# Nanobody substitutions against a DnaB-like helicase

The target is a DnaB-like replicative helicase from unclassified Caudoviricetes, possibly a single domain of it.

Target sequence: MENRNLSNLNPVRSVYTVIGSICQDTELLRHNDCQLKPEDFMQSLHRIVFKAINNIVFNASGDRVTNITAIDIDNYLSSYPTQYKVWNEQKGYDYIQNCLEHANKETFWQSYDLLKKCLY

Starting nanobody, numbered sequentially along the chain: QVQLVETGGGLVQAGGSLRLSCATSGFTFSIRAMGWYRQAPGKERELVASISGRGLTLYADSVKGRFTISRDNAKNTISLEMNSLKPDDTAVYYCNIIRAGGRPSDNWGQGTQVTVSS

A model of the two together, with the target as the first chain:
């Protein structure tokens, strides 16, 4: 419709849906079509949160991690002082709660496509 | 060896308060997310409060605003302050390490009984 005029500049709702949906169901991140990279996230908070989620999901030994909470992200980032400072200063807990409120598996791929097409 | 010892339970009237304590040993407490679980008769164990190594807290909706989790890294303990108690809060309360996704470790203490009379 009018996506060339609006979506290129402001993908924040798409980020909330993408991150929130993955936190509720990590199989979305494991899906073969999901090619998310840290560079897809324009804001530093969004980028460090994605890095944390990605490492938790793919580096957990033994057990399959099926969901991610703000506690998981906080505990992971606490070992990385520079990233942890950004997480705290930018109210990462509130950011995750906003993402969870926007989680929607039915629109995940639409939000993913908007995120991947946003150029900065 | 991981050890978890819960204390502070008891019988209390609805509207009352209790404070639970969990003494821990056998792991690096200061970097571990910790939580309180409860199990009512005939029900599955559920996570009601959690706290990260640096002190970020999360609560189940059923206890939010009434329960407060805290930790003391110098003493390797966590606590649960429970206010405005309801009969539905009656359960055995357990502390545990929280793994990713809110999953407990396999190490359980005896728990502490909380009974809230109407």
């Amino acid at each position: 419709m009018e996506n060339r005029n609006l979506s290129n500049l402001n993908p924040v709702r798409s980020v909330y849906t993408v991150i929130g949906s993955i936190c509720q169901d990590t199989e979305l991140l494991r899906h073969n079509d999901c090619q998310l990279k840290p560079e897809d996230f324009m804001q530093s908070l969004h980028r460090i949160v994605f890095k944390a989620i990605n490492n938790i999901v793919f580096n957990a030994s033994g057990d399959r991690v099926t969901n991610i909470t703000a506690i998981d992200i906080d505990n992971y980032l606490s070992s990385y002082p520079t990233q942890y400072k950004v997480w705290n200063e930018q109210k990462g807990y509130d950011y995750i709660q906003n993402c969870l409120e926007h989680a929607n598996k039915e629109t995940f791929w639409q939000s993913y496509d908007l995120l991947k097409k946003c150029l900065y | 060896q991981v050890q978890l010892v819960e204390t502070g339970g008891g019988l209390v009237q609805a509207g009352g308060s209790l404070r639970l304590s969990c003494a821990t040993s056998g792991f690096t407490f200061s970097i571990r997310a910790m939580g309180w679980y409860r199990q009512a008769p005939g029900k599955e164990r559920e996570l009601v409060a959690s706290i990260s190594g640096r002190g970020l807290t999360l609560y189940a909706d059923s206890v939010k605003g009434r329960f407060t989790i805290s930790r003391d890294n110098a003493k390797n303990t966590i606590s649960l302050e429970m206010n405005s108690l309801k009969p539905d809060d009656t359960a055995v309360y357990y502390c545990n390490i929280i793994r990713a996704g809110g999953r407990p470790s396999d190490n359980w203490g005896q728990g502490t009984q909380v009974t809230v009379s109407s």

Nothing here is measured in a lab: all structures and outcomes are computer predictions.

## 1. What do L58K in CDR2 and A100V in CDR3 do together?

This variant is expected to bind much more weakly than the starting design, which remains the template for further substitutions. In the template, binder Leu58 rests on target Ile71, and binder Ala100 on target Val65. The variant has no reliable pose. A charged lysine may suit Ile71 poorly, but the two substitutions cannot be judged separately.

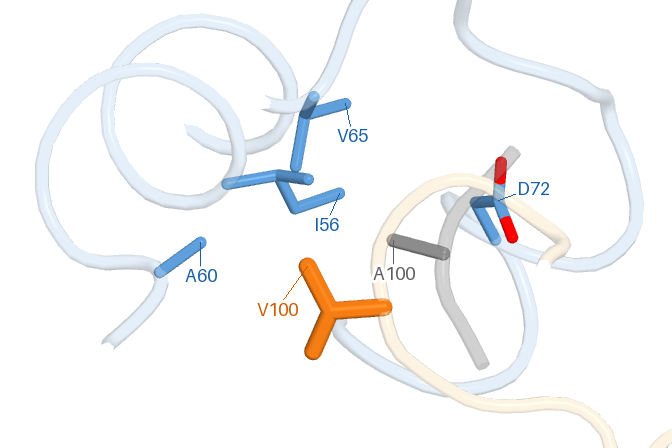
A100V laid onto the template's pose near target Ile56, Ala60, Val65 and Asp72, with the old side chain gray, the new one orange and target residues blue. Here and below, any dashes link polar atoms that lie close in one sampled model; a bond that most other predictions lack is treated as absent in the text.

## 2. How does L56D in CDR2 fare?

A much weaker binder is expected, and the template stays. Binder Leu56 fits against target Ala70, Ile71, Asp74 and Tyr93, whereas the aspartate variant cannot be placed with confidence. The substitution probably gives up hydrophobic packing while bringing a negative charge close to Asp74.

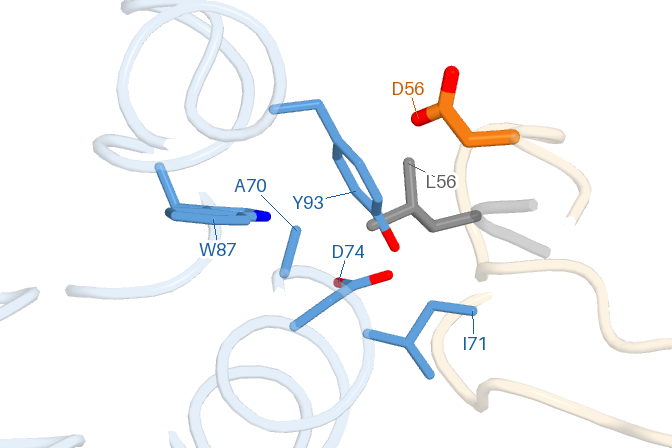
L56D with target Ala70, Ile71, Asp74, Trp87 and Tyr93.

## 3. What follows from P104G in CDR3?

Predicted binding is far weaker, so proline stays. Neither residue touches the target consistently. Elsewhere, binder Ile31 loses its backbone hydrogen bond to target Asn75, and binder Ser52 stops packing against target Ile71 and Asp74. Proline restricts a backbone and glycine frees it, so a looser CDR3 may unsettle the whole interface.

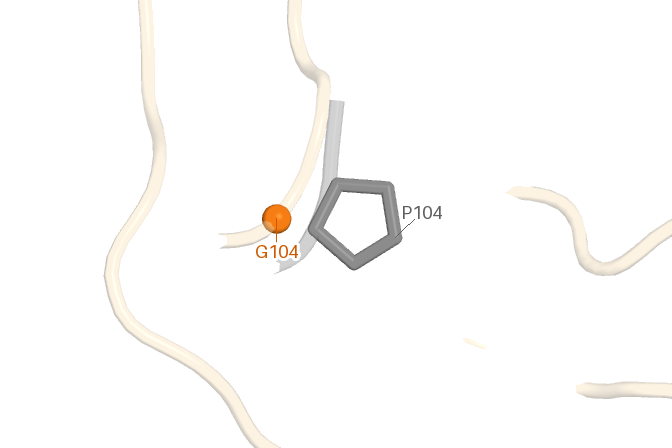
P104G, with no target residue close enough to draw.

## 4. What does I31L do in CDR1?

The variant is expected to be a stronger binder and becomes the template. Binder residue 31 makes the same backbone hydrogen bond to target Asn75 before and after, so the contacts do not explain the gain.

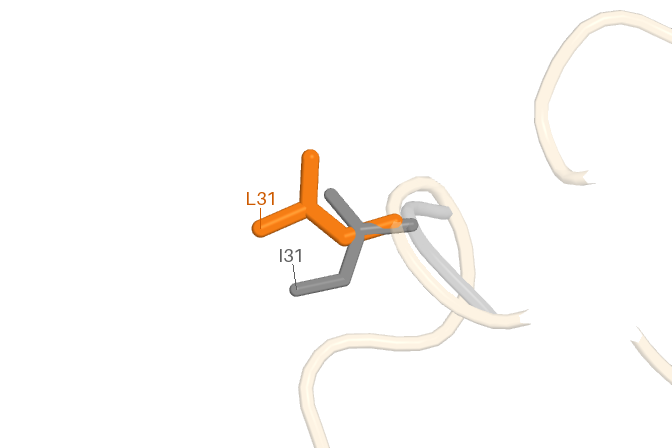
I31L, with no target residue within drawing range.

## 5. What happens with S52D and L56D in CDR2?

The pair is expected to weaken binding greatly and is dropped. In the template, binder Ser52 packs against target Ile71 and Asp74 and hydrogen-bonds to the latter, which binder Leu56 also touches. No dependable pose emerges for the variant. Two new carboxylates near Asp74 could be repelled, though L56D already does great harm alone, leaving the share of S52D unknown.

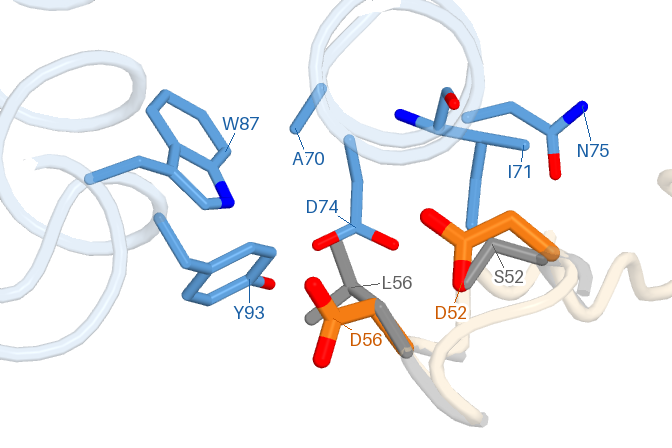
L56D and S52D laid onto the template's pose near target Ala70, Ile71, Asp74, Asn75, Trp87 and Tyr93.

## 6. How does G101S in CDR3 compare?

It is expected to be a much weaker binder, so glycine is kept. The backbone of binder Gly101 hydrogen-bonds to target Asp72; with serine, the pose becomes uncertain. The loop may need a close approach or a backbone shape that glycine allows most easily.

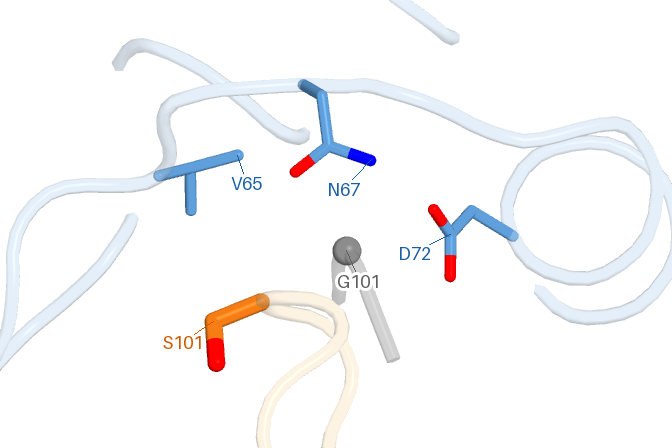
G101S laid onto the template's pose near target Val65, Asn67 and Asp72.

## 7. What do L31I and A33G do in CDR1?

Much weaker binding is expected, and neither is retained. Binder residue 31 goes from a backbone hydrogen bond with target Asn75 to a glancing contact. Binder Ala33 brushes target Ile71 and Asn75, while Gly33 grazes only Asn75. L31I undoes an earlier gain, and losing alanine's methyl group may add to the cost.

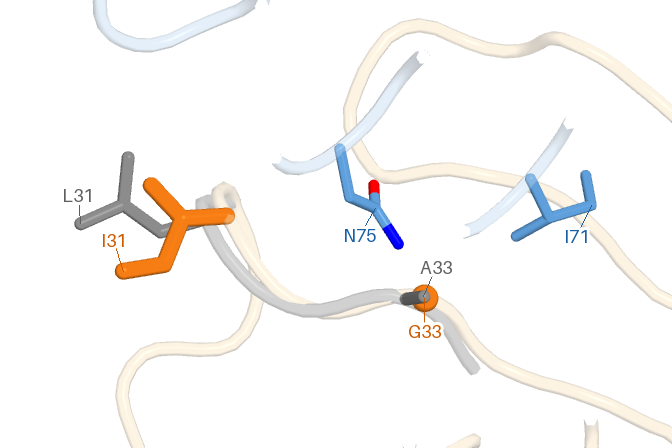
L31I and A33G with target Ile71 and Asn75.

## 8. What is the effect of G102Y in CDR3?

The prediction is a far weaker binder, leaving the template unchanged. Binder Gly102 only skims target Asp72, and the tyrosine variant finds no convincing pose. A large ring may crowd the target or distort this glycine-rich stretch of loop.

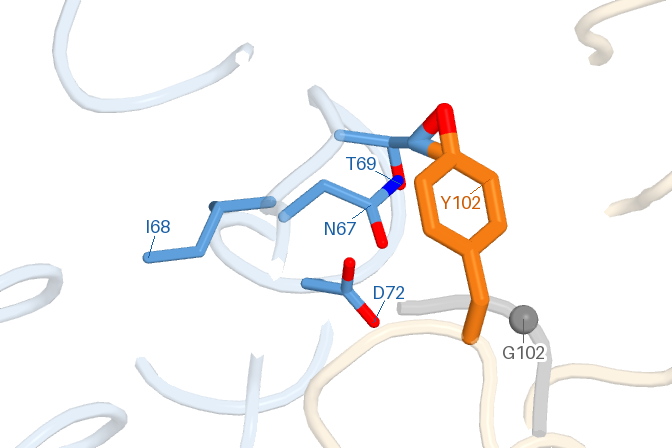
G102Y with target Asn67, Ile68, Thr69 and Asp72.

## 9. How do L31F in CDR1 and S52N in CDR2 fare?

This variant is expected to bind much more weakly and is set aside. The template has hydrogen bonds from the binder's Leu31 backbone to target Asn75 and from its Ser52 to target Asp74. Neither can be assessed in the variant, whose placement is unreliable. Both new side chains are larger, so either could cause crowding.

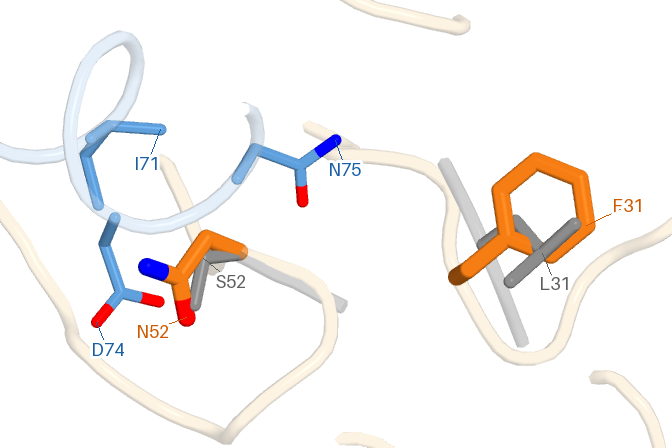
S52N and L31F laid onto the template's pose near target Ile71, Asp74 and Asn75.

## 10. What does I51L do in CDR2?

A weaker binder is expected, so isoleucine stays. Both versions of binder residue 51 make only marginal contact with target Ile71, which leaves the loss unexplained. The different branching may alter how the nanobody supports CDR2.

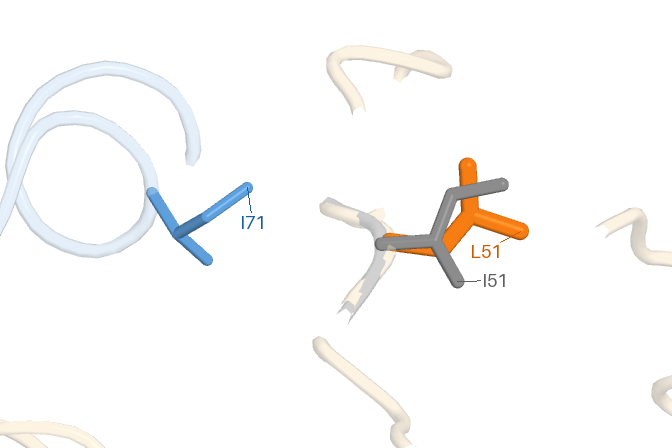
I51L with target Ile71.

## 11. What comes of G53K in CDR2 with A100I in CDR3?

Together they give what is expected to be a stronger binder, the new template. Binder Lys53 keeps glycine's backbone hydrogen bond to target Asn75 and adds packing against it. Binder Ile100 touches target Ile56, Val65 and Asp72, where alanine reaches only Val65. Binder Arg103 also picks up a salt bridge to target Asp63 in this model, while binder Leu31 loses its bond to Asn75.

Fuller packing plausibly helps, but neither substitution can take sole credit. Because isoleucine is accommodated at 100, valine's bulk seems a less likely cause of the loss in variant 1.

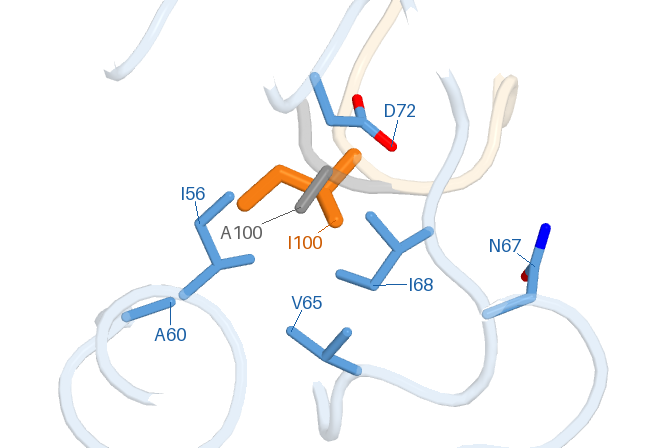
A100I with target Ile56, Ala60, Val65, Asn67, Ile68 and Asp72.

## 12. What do I98L and D106N do in CDR3?

Binding is expected to be stronger, and both enter the template. Binder Leu98 settles against target Ile71, whereas Ile98 has no consistent contact. Binder residue 106 makes no lasting contact in either form, and binder Arg103 stops packing against target Asp63. The new hydrophobic contact may explain the gain, as may removing a negative charge from a binder facing several aspartates.

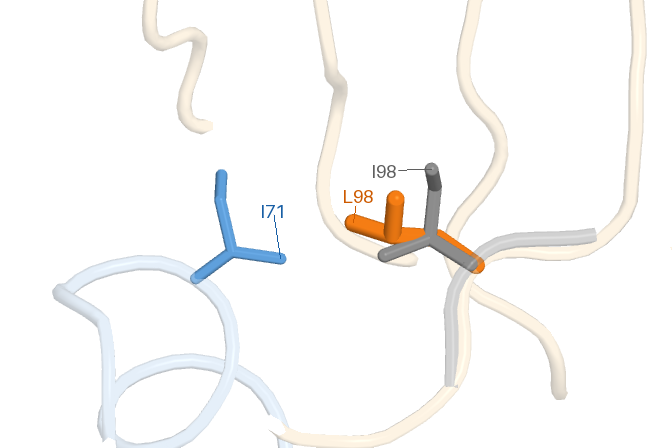
I98L with target Ile71.

## 13. How does A33Y in CDR1 turn out?

The variant is expected to be a far weaker binder and is discarded. Binder Ala33 lightly touches target Ile71 and Asn75, and with tyrosine no trustworthy pose is found. Light contact need not mean spare room: the ring is probably too large for this gap.

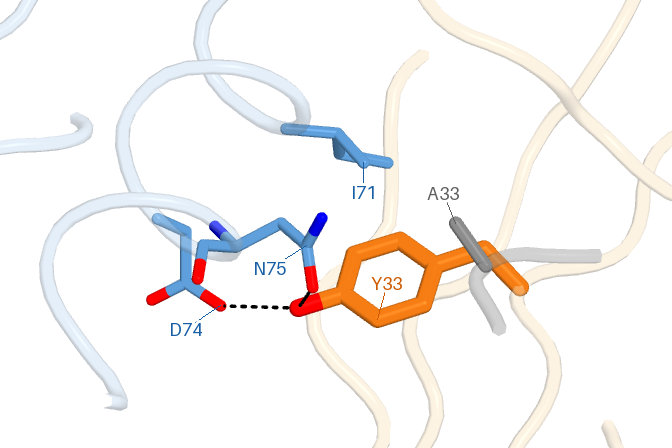
A33Y with target Ile71, Asp74 and Asn75.

## 14. What changes with R99T and R103K in CDR3?

The variant is expected to bind about as well as the template, which is kept. Binder Arg99 forms a salt bridge with target Asp63, while Thr99 merely grazes target Asp72. Binder Lys103 preserves arginine's hydrogen bond to target Thr66. The salt bridge therefore appears dispensable, at least alongside R103K.

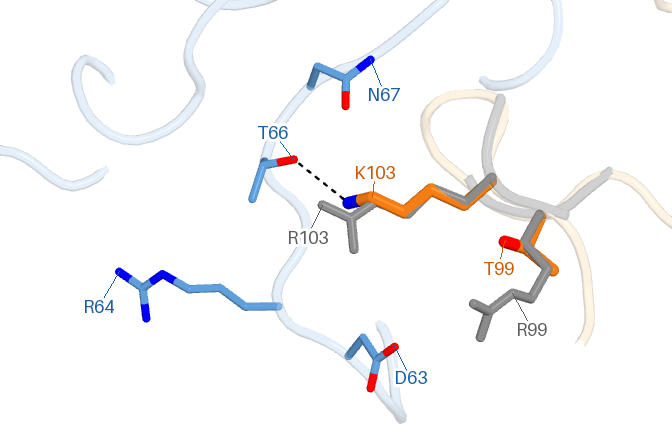
R103K and R99T with target Asp63, Arg64, Thr66 and Asn67.

## 15. What do A33G in CDR1 and K53G in CDR2 do?

Expected binding is much weaker, and the template stands. Neither glycine holds a target contact, so binder Ala33's light touches and binder Lys53's packing and backbone bond at target Asn75 disappear.

CDR2 seems to shift. Binder Ser52, Arg54 and Leu56 lose packing against target Asp74, Ser78 and Ala70, respectively, while new hydrogen bonds join binder Arg54 to target Tyr84 and the binder's Thr57 backbone to target Tyr93. Earlier templates bond to Asn75 through Gly53, which casts suspicion on A33G without isolating it.

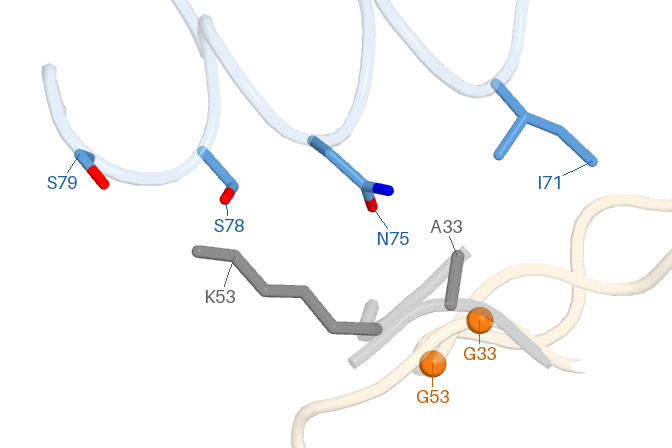
K53G and A33G with target Ile71, Asn75, Ser78 and Ser79.

## 16. How do R54V and L56R in CDR2 compare?

They are expected to make a weaker binder and are not adopted. Binder Val54 packs against target Ser78 and Tyr84, as arginine does. Binder Arg56 still touches target Asp74 and Tyr93, adding a salt bridge to Asp74 and a hydrogen bond to target Asn88, but it gives up leucine's contacts with target Ala70 and Ile71.

Binder Ser50, Lys53 and Thr57 also gain contacts with target Ile71, Ser79 and Tyr93, respectively. The added contacts may not repay the lost hydrophobic fit, though R54V could contribute too.

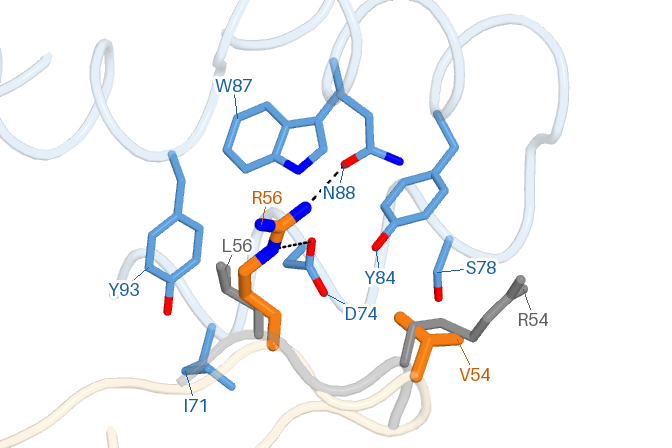
L56R and R54V with target Ile71, Asp74, Ser78, Tyr84, Trp87, Asn88 and Tyr93.

## 17. What does L56Y do in CDR2?

Weaker binding is expected, so leucine remains. Binder Tyr56 keeps contact with target Tyr93 but loses target Ala70, Ile71 and Asp74. Taken with the aspartate and arginine variants, this suggests the site prefers leucine's compact, nonpolar shape.

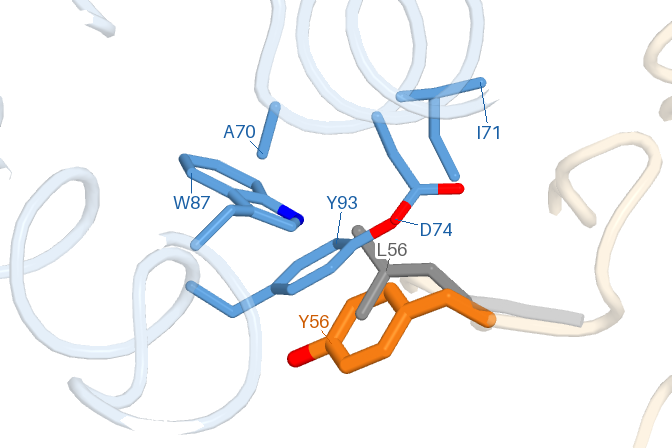
L56Y with target Ala70, Ile71, Asp74, Trp87 and Tyr93.

## 18. What follows from G101Y in CDR3?

This is expected to be a much weaker binder, and glycine is retained. In the current template, the backbone of binder Gly101 hydrogen-bonds to both target Asn67 and Asp72. Tyrosine, like serine, leaves the pose unresolved, suggesting that even a small side chain is hard to fit here.

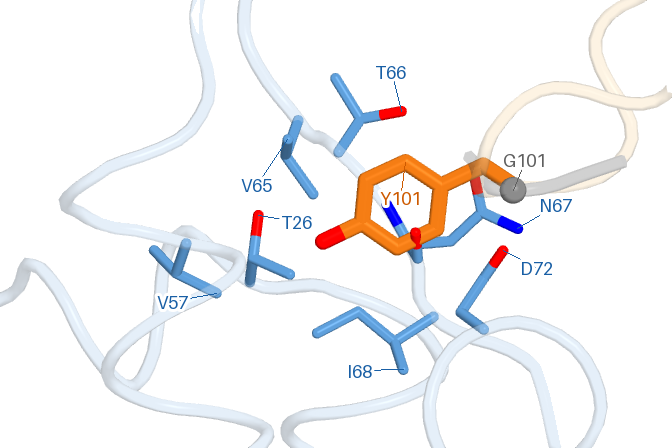
G101Y laid onto the template's pose near target Val65, Thr66, Asn67, Ile68 and Asp72.

## 19. How does K53R in CDR2 fare?

Predicted binding is essentially unchanged, and lysine stays. Binder Arg53 keeps the packing and backbone bond at target Asn75 and adds hydrogen bonds to target Ser78 and Ser79. These may gain little because they replace bonds to water.

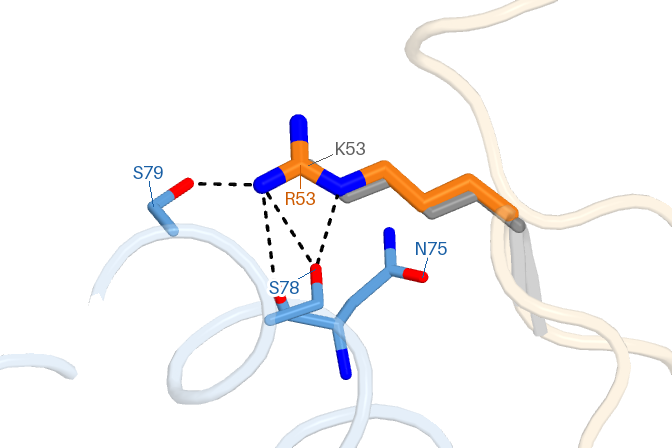
K53R with target Asn75, Ser78 and Ser79.

## What does this target want from a binder?

The best design is variant 12, carrying I31L, G53K, I98L, A100I and D106N. It has a confidently modelled interface and is expected to be a much stronger binder than the starting nanobody.

Final sequence: QVQLVETGGGLVQAGGSLRLSCATSGFTFSLRAMGWYRQAPGKERELVASISKRGLTLYADSVKGRFTISRDNAKNTISLEMNSLKPDDTAVYYCNILRIGGRPSNNWGQGTQVTVSS

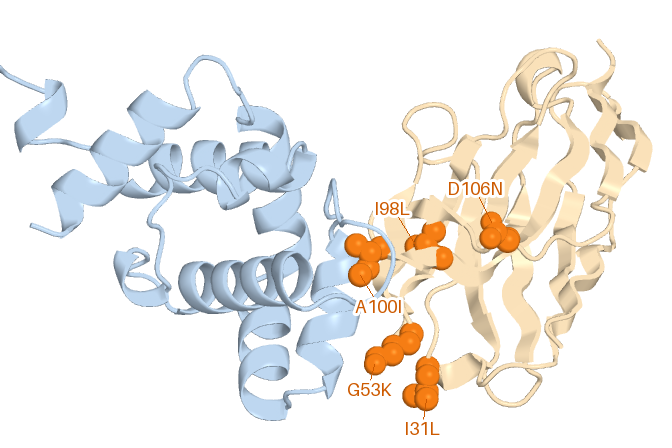
The final complex, with the target pale blue, the binder pale orange and side chains that differ from the start as orange spheres.

The predictions favor close packing along the target helix bearing Ile71, Asp74 and Asn75. Binder leucines at 56, 58 and 98 gather around Ile71, with Leu56 and Leu58 also reaching target Tyr93. Small, polar binder Ser52 hydrogen-bonds to Asp74, and either lysine or arginine at 53 packs against Asn75. Binder Arg54 lies against target Ser78 and Tyr84.

In CDR3, they favor hydrophobic Ile100 against target Ile56 and Val65, followed by Gly101, whose backbone bonds to target Asn67 and Asp72. Gly102 and Pro104 probably preserve the loop's shape. Binder positions 99 and 103, facing target Asp63 and Thr66, appear more forgiving. Leu31, Ala33 and Ile51 are preferred despite little direct contact.

The predictions argue against negative charge near target Asp74, tyrosine at binder positions 33, 56 or 102, a side chain at 101, and glycine at 104. They also caution against trading hydrophobic fit for extra hydrogen bonds or salt bridges.